Side-chain swaps in a nanobody against an ArsR/SmtB family regulator

The starting design is a 121-residue nanobody that sits with all three CDR loops against a bacterial ArsR/SmtB family metalloregulator transcription factor.

Target sequence: MTRASALHAALADPTREQIVRLLIEGERSVGEIADKLPVSRPAVSKHLRLLESVELVSVRSEGTRNVYSVKPESIAVLRDELDKMWERALARFALVANNKSKPTTKRQK

Starting design: QVQLVESGGGVVQPGRSLRLSCAASGFTSIFNLMGWYRQAPGKQRELVARIGSFGDSTRYADSVKGRFTISRDNSKNTMYLQMNSLKPEDTAVYYCAADDFSDVDTFYYHWGQGTQVTVSS

Folding the sequences together gives this model.
């Protein structure tokens, strides 16, 4: 399993997507996230631990609180994967155009 | 089922080092969070260090920062704790723990049986 695949799987959950959207705006504690979402504090804590496990977020102690933030390196992993997919598609398009090959048969999916 | 087996504990003098190992098997989820916990006699079990699935995200208890290093080798499915500059206060049973997030409604950790670390002069 690749890092990009793990990050995509983690973000497939609507609640984790909302948590990450909040953390993109700035670092927050469990309580601060739970105040913004219609989920319990224990549920937020579990989602954050899952996000930590795939290294999408990091945690640090600030006084008596644990504060979470998005790891920019992990966002870059997702962006680089999409860029690679796009580059492969462009290279295939260029090969088809240069070789004057027959169009692919018109099947979809 | 998840199984965790610790090794590497022992008796050492203050200032010496030990390396603990935890061999893991049986994860059913693509997510897992692994860590080391310890429990001294008469005290609650406490987090020592934990590590994400790819080895880049780590967290340490304040009492061990700068002395202990957590790592993992996913090709061997094994987590390590390098314990340097050991102090008598580090004496405890050390447990390997993992959460594979297979129960979305509750938190659990899977636990090893523990390995004893004793630091005494």

CDR1 lays Phe31 on a hydrophobic target patch, CDR2 hydrogen-bonds to target Ser53 and Glu55, and CDR3 covers target Lys46 and Arg49. Numbering is sequential along each chain, with no antibody scheme applied.

All structures and outcomes here are computed, not measured. Each design is compared with the parent sequence, meaning the best one so far.

1. Q: Would you expect S53K in CDR2 to destabilise the complex?

A: No, it is predicted to be stabilised. Lys53 keeps the backbone-to-backbone hydrogen bond with target Ser53 and trades serine's side-chain bond for packing against target Met1, plausibly through its longer reach. This swap is carried forward.

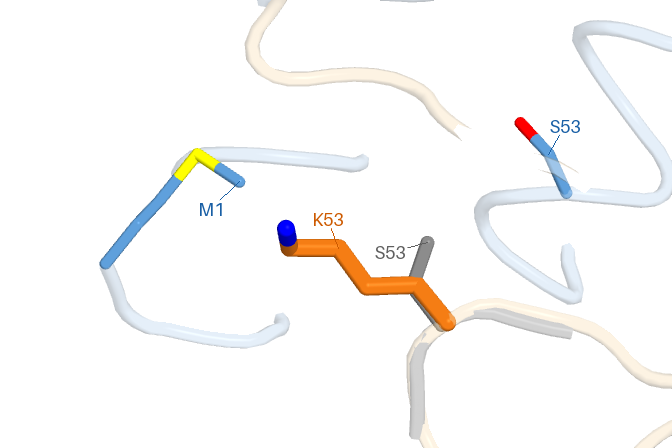
S53K is shown with the old side chain gray, the new one orange, and target Met1 and Ser53 blue. In every panel, a dashed line is a polar contact in that particular model; a bond that most other predictions lack is treated as absent in the text.

2. Q: How do F31D, R50Q and T106Q, one in each CDR, affect the thermodynamic favourability of binding?

A: It is predicted to fall sharply. In the parent sequence, Phe31 rests on target Ala9, Ala10, Leu50 and Val54, Arg50 forms a salt bridge with target Glu52, and Thr106 grazes target Lys46. No reliable pose emerges. Putting charge on a hydrophobic patch and removing a salt bridge could both hurt.

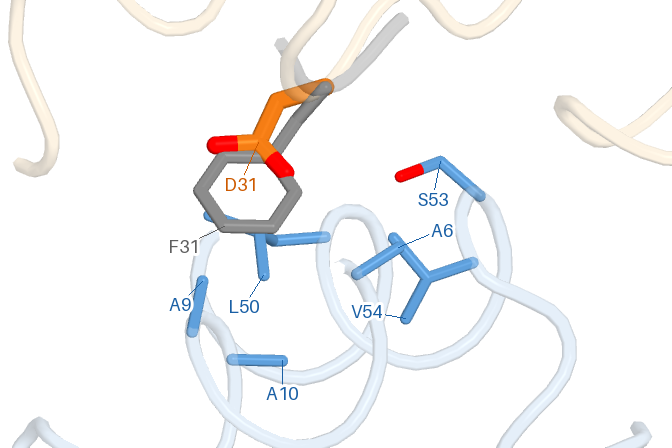
F31D is shown with target Ala9, Ala10, Leu50 and Val54.

3. Q: Imagine the parent sequence with only G52Y, in CDR2. How would its affinity compare?

A: Predicted affinity is much lower. Gly52 lightly touches target Glu52, Ser53 and Glu55. The variant cannot be placed confidently, perhaps because there is no room for a ring.

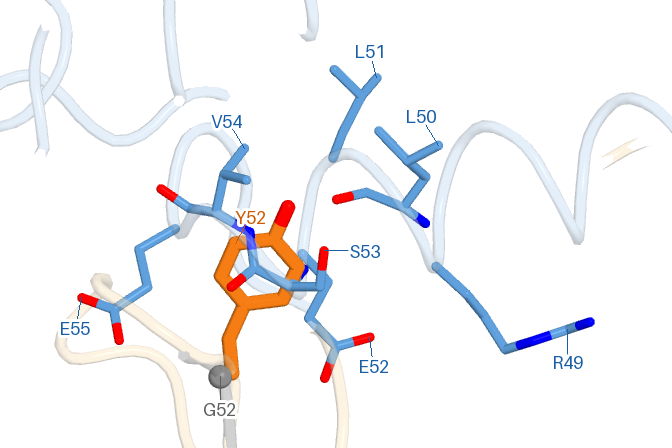
G52Y is laid onto the parent's pose near target Glu52, Ser53 and Glu55.

4. Q: Is L33Y in CDR1, with F54Q and D56H in CDR2, favourable or unfavourable for binding?

A: Strongly unfavourable, as modelled. Before the swaps, Leu33 lies against target Arg49, Glu52 and Ser53, Phe54 covers target Thr2, Arg3, Ala6, Val54 and Glu55, and Asp56 pairs with target Arg3. The new pose is uncertain, and no single swap can be blamed.

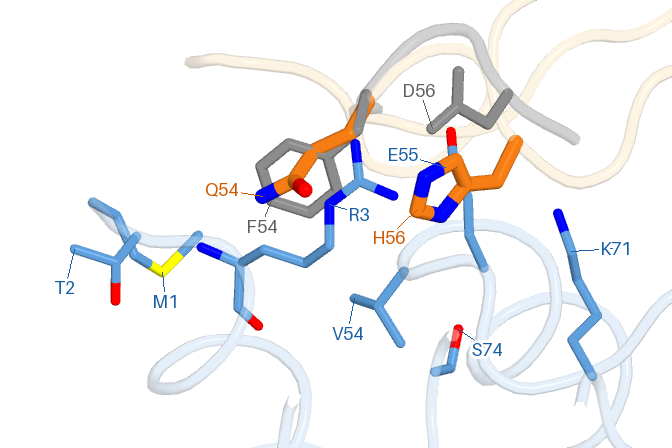
F54Q and D56H are laid onto the parent's pose near target Arg3, Val54 and Glu55.

5. Q: Would you expect F31I in CDR1 to destabilise the complex?

A: Yes, severe destabilisation is predicted, with no dependable pose. Isoleucine is hydrophobic too, but its short, branched shape may not span the target patch from Ala9 to Val54 as the ring does.

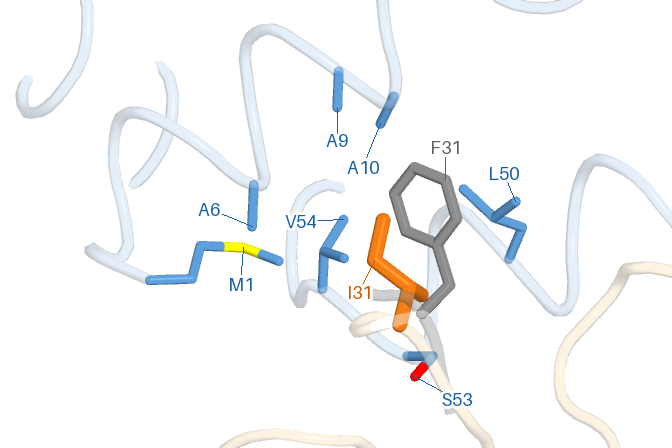
F31I is shown with target Ala9, Ala10, Leu50 and Val54.

6. Q: How does K53D in CDR2 affect the favourability of binding?

A: It drops steeply in the prediction. Lys53 touches target Met1 and bonds to target Ser53 through the backbone. The variant's placement is unresolved, but aspartate is shorter and may be repelled by target Glu52 and Glu55.

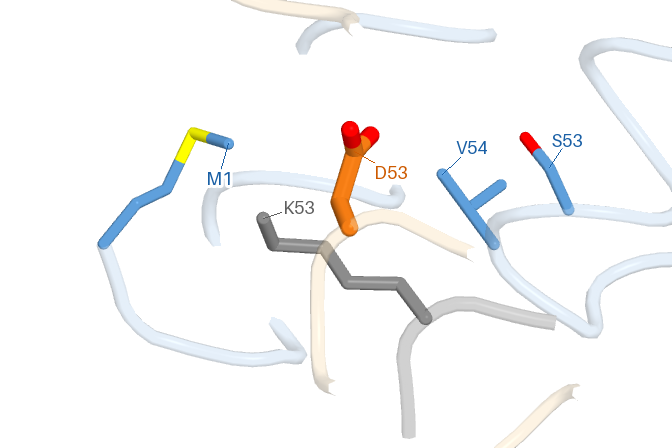
K53D is shown with target Met1, Ser53 and Val54.

7. Q: Suppose a design differs only by F54M in CDR2. How would its affinity compare?

A: It is expected to be far lower. Phe54 spans the target's N-terminal residues and its Val54 and Glu55. Methionine gives no convincing pose, suggesting that a flexible chain cannot replace this broad, flat ring.

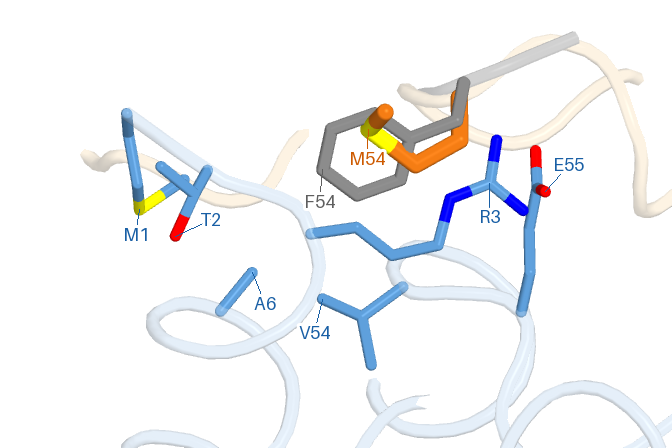
F54M is laid onto the parent's pose near target Arg3, Ala6, Val54 and Glu55.

8. Q: State whether S57T in CDR2 is favourable or unfavourable for binding.

A: Favourable, by prediction. Thr57 keeps serine's backbone bond and packing with target Glu55, adds packing against target Ser58 and Lys71, and hydrogen-bonds to that lysine. The extra methyl may fill space while orienting the hydroxyl. This swap joins the parent sequence.

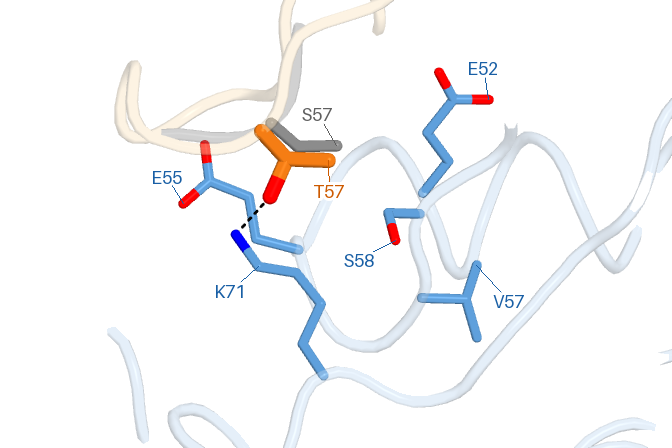
S57T is shown with target Glu55, Ser58 and Lys71.

9. Q: Would you expect F31L in CDR1 to destabilise the complex?

A: Yes, the modelled complex is less stable. Leu31 keeps target Val54 and picks up Met1, but loses Ala9, Ala10 and Leu50. It probably offers less packing surface than phenylalanine.

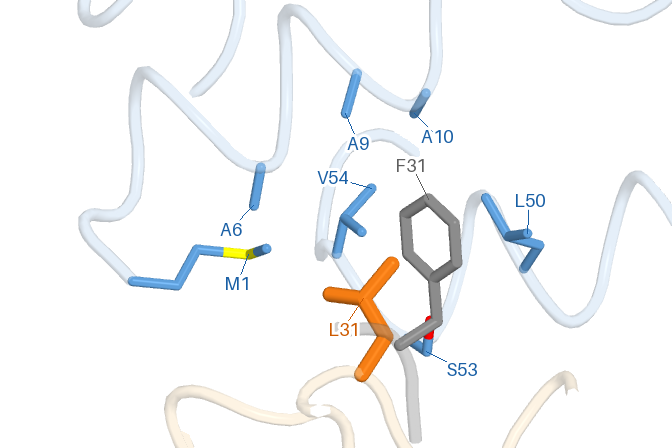
F31L is shown with target Met1, Ala9, Ala10, Leu50 and Val54.

10. Q: How do D99Q, V104L and F107E, all in CDR3, affect the favourability of binding?

A: It is predicted to rise. Where Phe107 only packs against target Arg49, Glu107 adds a salt bridge to it and touches target Lys46. Val104 grazes that lysine, whereas Leu104 bonds through its backbone to target Arg16. Gln99 gives up aspartate's salt bridge to target Lys46, and binder Phe31 shifts toward target Met1 and Ala6. An acid plausibly suits this basic patch, though the swaps act together here. All three are carried forward.

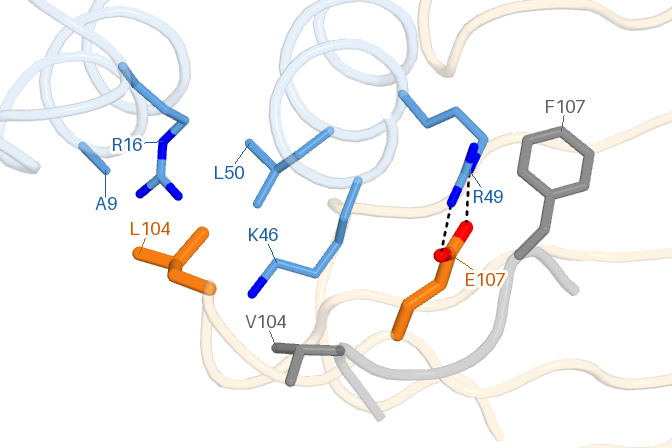
F107E and V104L are shown near target Arg16, Lys46 and Arg49, with the old binder laid onto the new pose.

11. Q: Imagine adding I30E and L33K in CDR1 and K53I in CDR2. How would affinity compare?

A: Computed affinity is much lower, and no pose is trustworthy. In the parent sequence, Ile30 contacts target Met1 and Ala6, Leu33 contacts target Arg49, Glu52 and Ser53, and Lys53 makes its backbone bond. Charging two packing positions may be costly, and K53I may contribute.

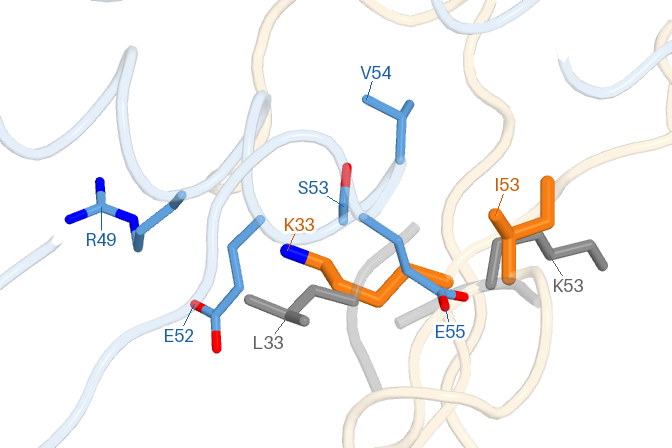
L33K and K53I are shown with target Arg49, Glu52 and Ser53.

12. Q: Is F31M in CDR1, with K53L and D56T in CDR2, favourable or unfavourable for binding?

A: The prediction is highly unfavourable. The swaps remove the ring resting on target Met1, Ala6 and Val54, the lysine beside target Ser53, and the charge paired with target Arg3. The resulting pose is unclear, as is each swap's share of the loss.

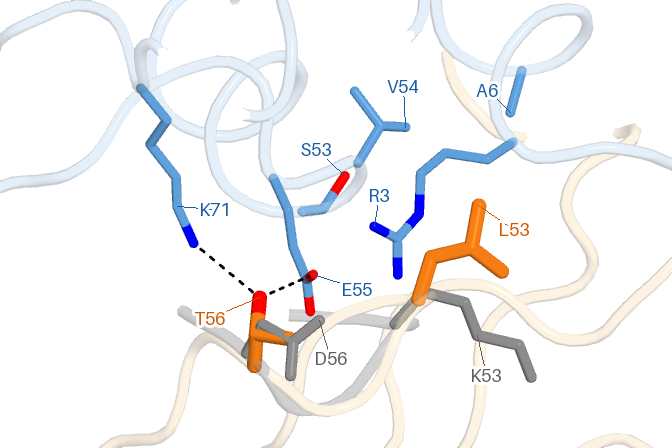
D56T and K53L are shown with target Arg3, Ser53, Glu55 and Lys71.

13. Q: Would you expect F101W in CDR3 to destabilise the complex?

A: Yes, predicted stability falls. Trp101 touches target Arg49, Leu50 and Ser53 just as phenylalanine does. However, binder Leu33 and Glu107 lose packing against target Arg49, and binder Asp105 loses its salt bridge to target Lys46. The larger ring may displace its neighbours.

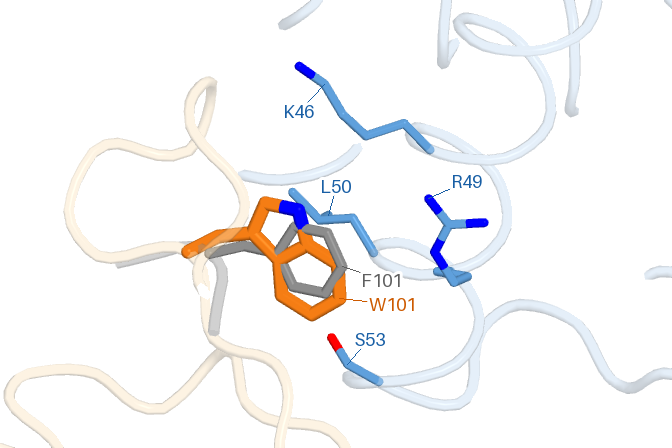
F101W is shown with target Lys46, Arg49, Leu50 and Ser53.

14. Q: How does T57I in CDR2 affect the favourability of binding?

A: It is computed to drop sharply. Ile57 retains the packing and backbone bond but has no hydroxyl to bond with target Lys71. Binder Asp56 also trades its backbone bond to that lysine for a salt bridge. Packing alone seems insufficient here.

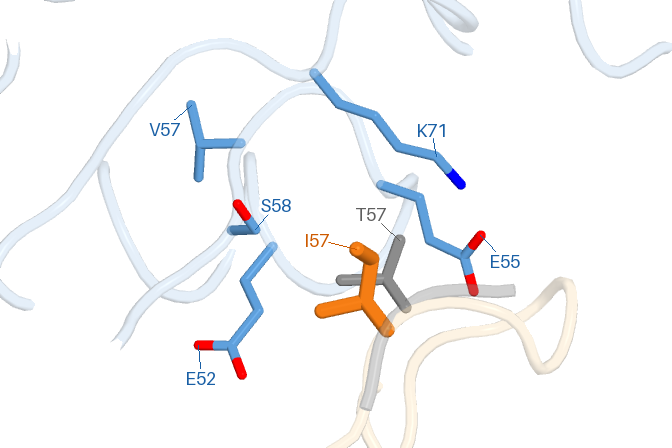
T57I is shown with target Glu55, Ser58 and Lys71.

15. Q: Picture a design with G55Y and D56N in CDR2 and F101L in CDR3. How would its affinity compare?

A: Far lower affinity is predicted, with no settled pose. Tyrosine may crowd the place where Gly55 bonds to target Glu55, asparagine cannot form the salt bridge to target Arg3, and leucine offers less surface to target Arg49 and Leu50. Any of these could matter.

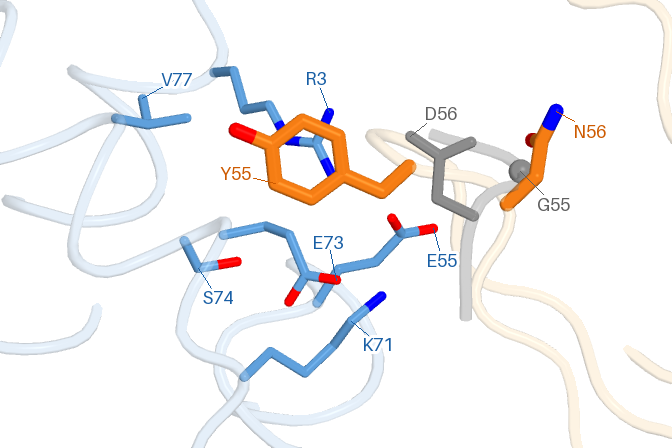
G55Y and D56N are laid onto the parent's pose near target Arg3, Glu55 and Lys71.

16. Q: State whether L104S in CDR3 is favourable or unfavourable for binding.

A: Unfavourable, as computed. Ser104 loses the backbone bond to target Arg16 and only brushes that residue and target Leu50. The salt bridge from binder Asp105 to target Lys46 also disappears. Since serine has the same backbone atoms, leucine may help by shaping the loop.

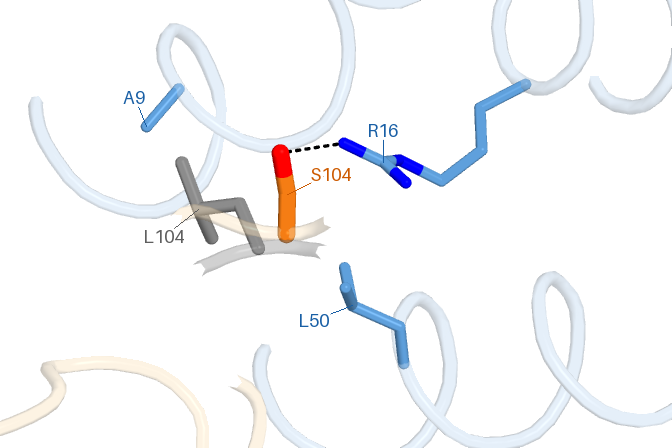
L104S is shown with target Ala9, Arg16 and Leu50.

17. Q: Would you expect F31M, K53T and D105E, one in each CDR, to destabilise the complex?

A: Yes, the predicted loss is large. Met31 has no persistent target contact, unlike Phe31. Thr53 keeps the backbone bond to target Ser53 and adds a side-chain bond. Glu105 moves its salt bridge from target Lys46 to Arg16, which loses its bond to binder Leu104. The missing ring is a plausible cause but is not isolated.

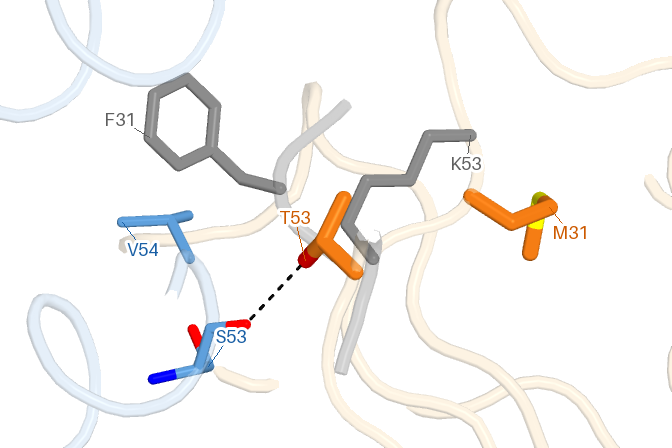
F31M and K53T are shown near target Ser53 and Val54, with the old binder laid onto the new pose.

18. Q: How does E107D in CDR3 affect the favourability of binding?

A: It is predicted to fall steeply. Asp107 keeps the salt bridge to target Arg49 but loses packing against it and target Lys46, while the CDR1 contacts shift. Glutamate's extra methylene apparently supplies useful reach.

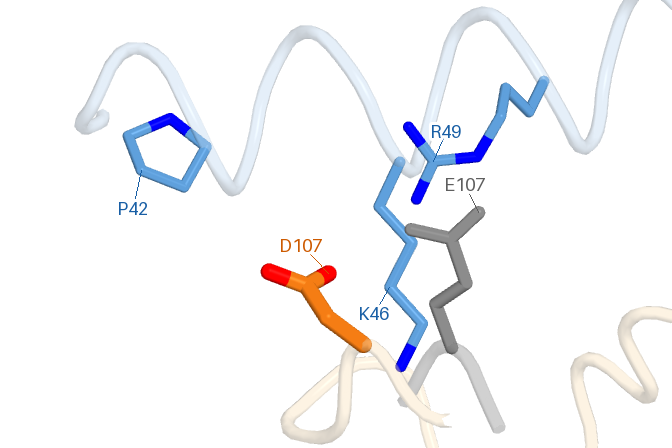
E107D is shown near target Pro42, Lys46 and Arg49, with the old binder laid onto the new pose.

The best overall is design 10, which carries S53K, S57T, D99Q, V104L and F107E. It is predicted to bind far better than the start, with moderate confidence in its modelled interface.

Final design: QVQLVESGGGVVQPGRSLRLSCAASGFTSIFNLMGWYRQAPGKQRELVARIGKFGDTTRYADSVKGRFTISRDNSKNTMYLQMNSLKPEDTAVYYCAAQDFSDLDTEYYHWGQGTQVTVSS

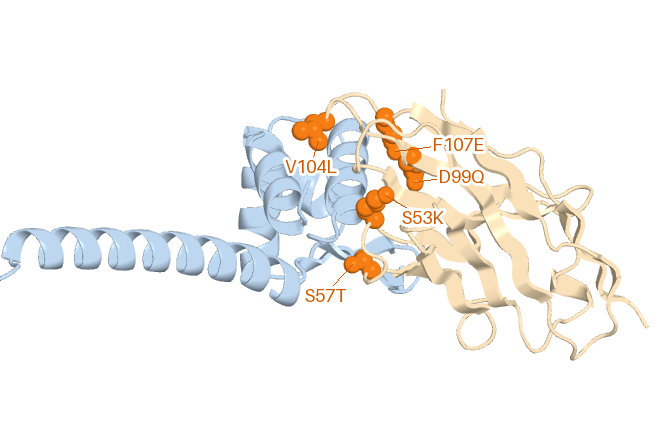
The final complex has the target in pale blue, the binder in pale orange, and side chains that differ from the start as orange spheres.

Against this target, the predictions favour phenylalanine at binder positions 31, 54 and 101, covering the target's N-terminal residues and its Arg49 to Glu55 stretch. In CDR2, they prefer lysine to serine or aspartate at 53, a tiny residue at 52, and threonine at 57, which offers target Lys71 both packing and a hydroxyl. In CDR3, they favour leucine over serine at 104 and glutamate at 107, long enough to lie along target Lys46 and Arg49.

Less directly, combined swaps support keeping the binder's hydrophobic Ile30 and Leu33, its small Gly55, and the salt bridges from its Arg50, Asp56 and Asp105. The predictions argue against bulk at the CDR2 glycines, charge at the CDR1 packing positions, and treating similar residues as interchangeable: a ring, a hydroxyl or one methylene can each make a large difference.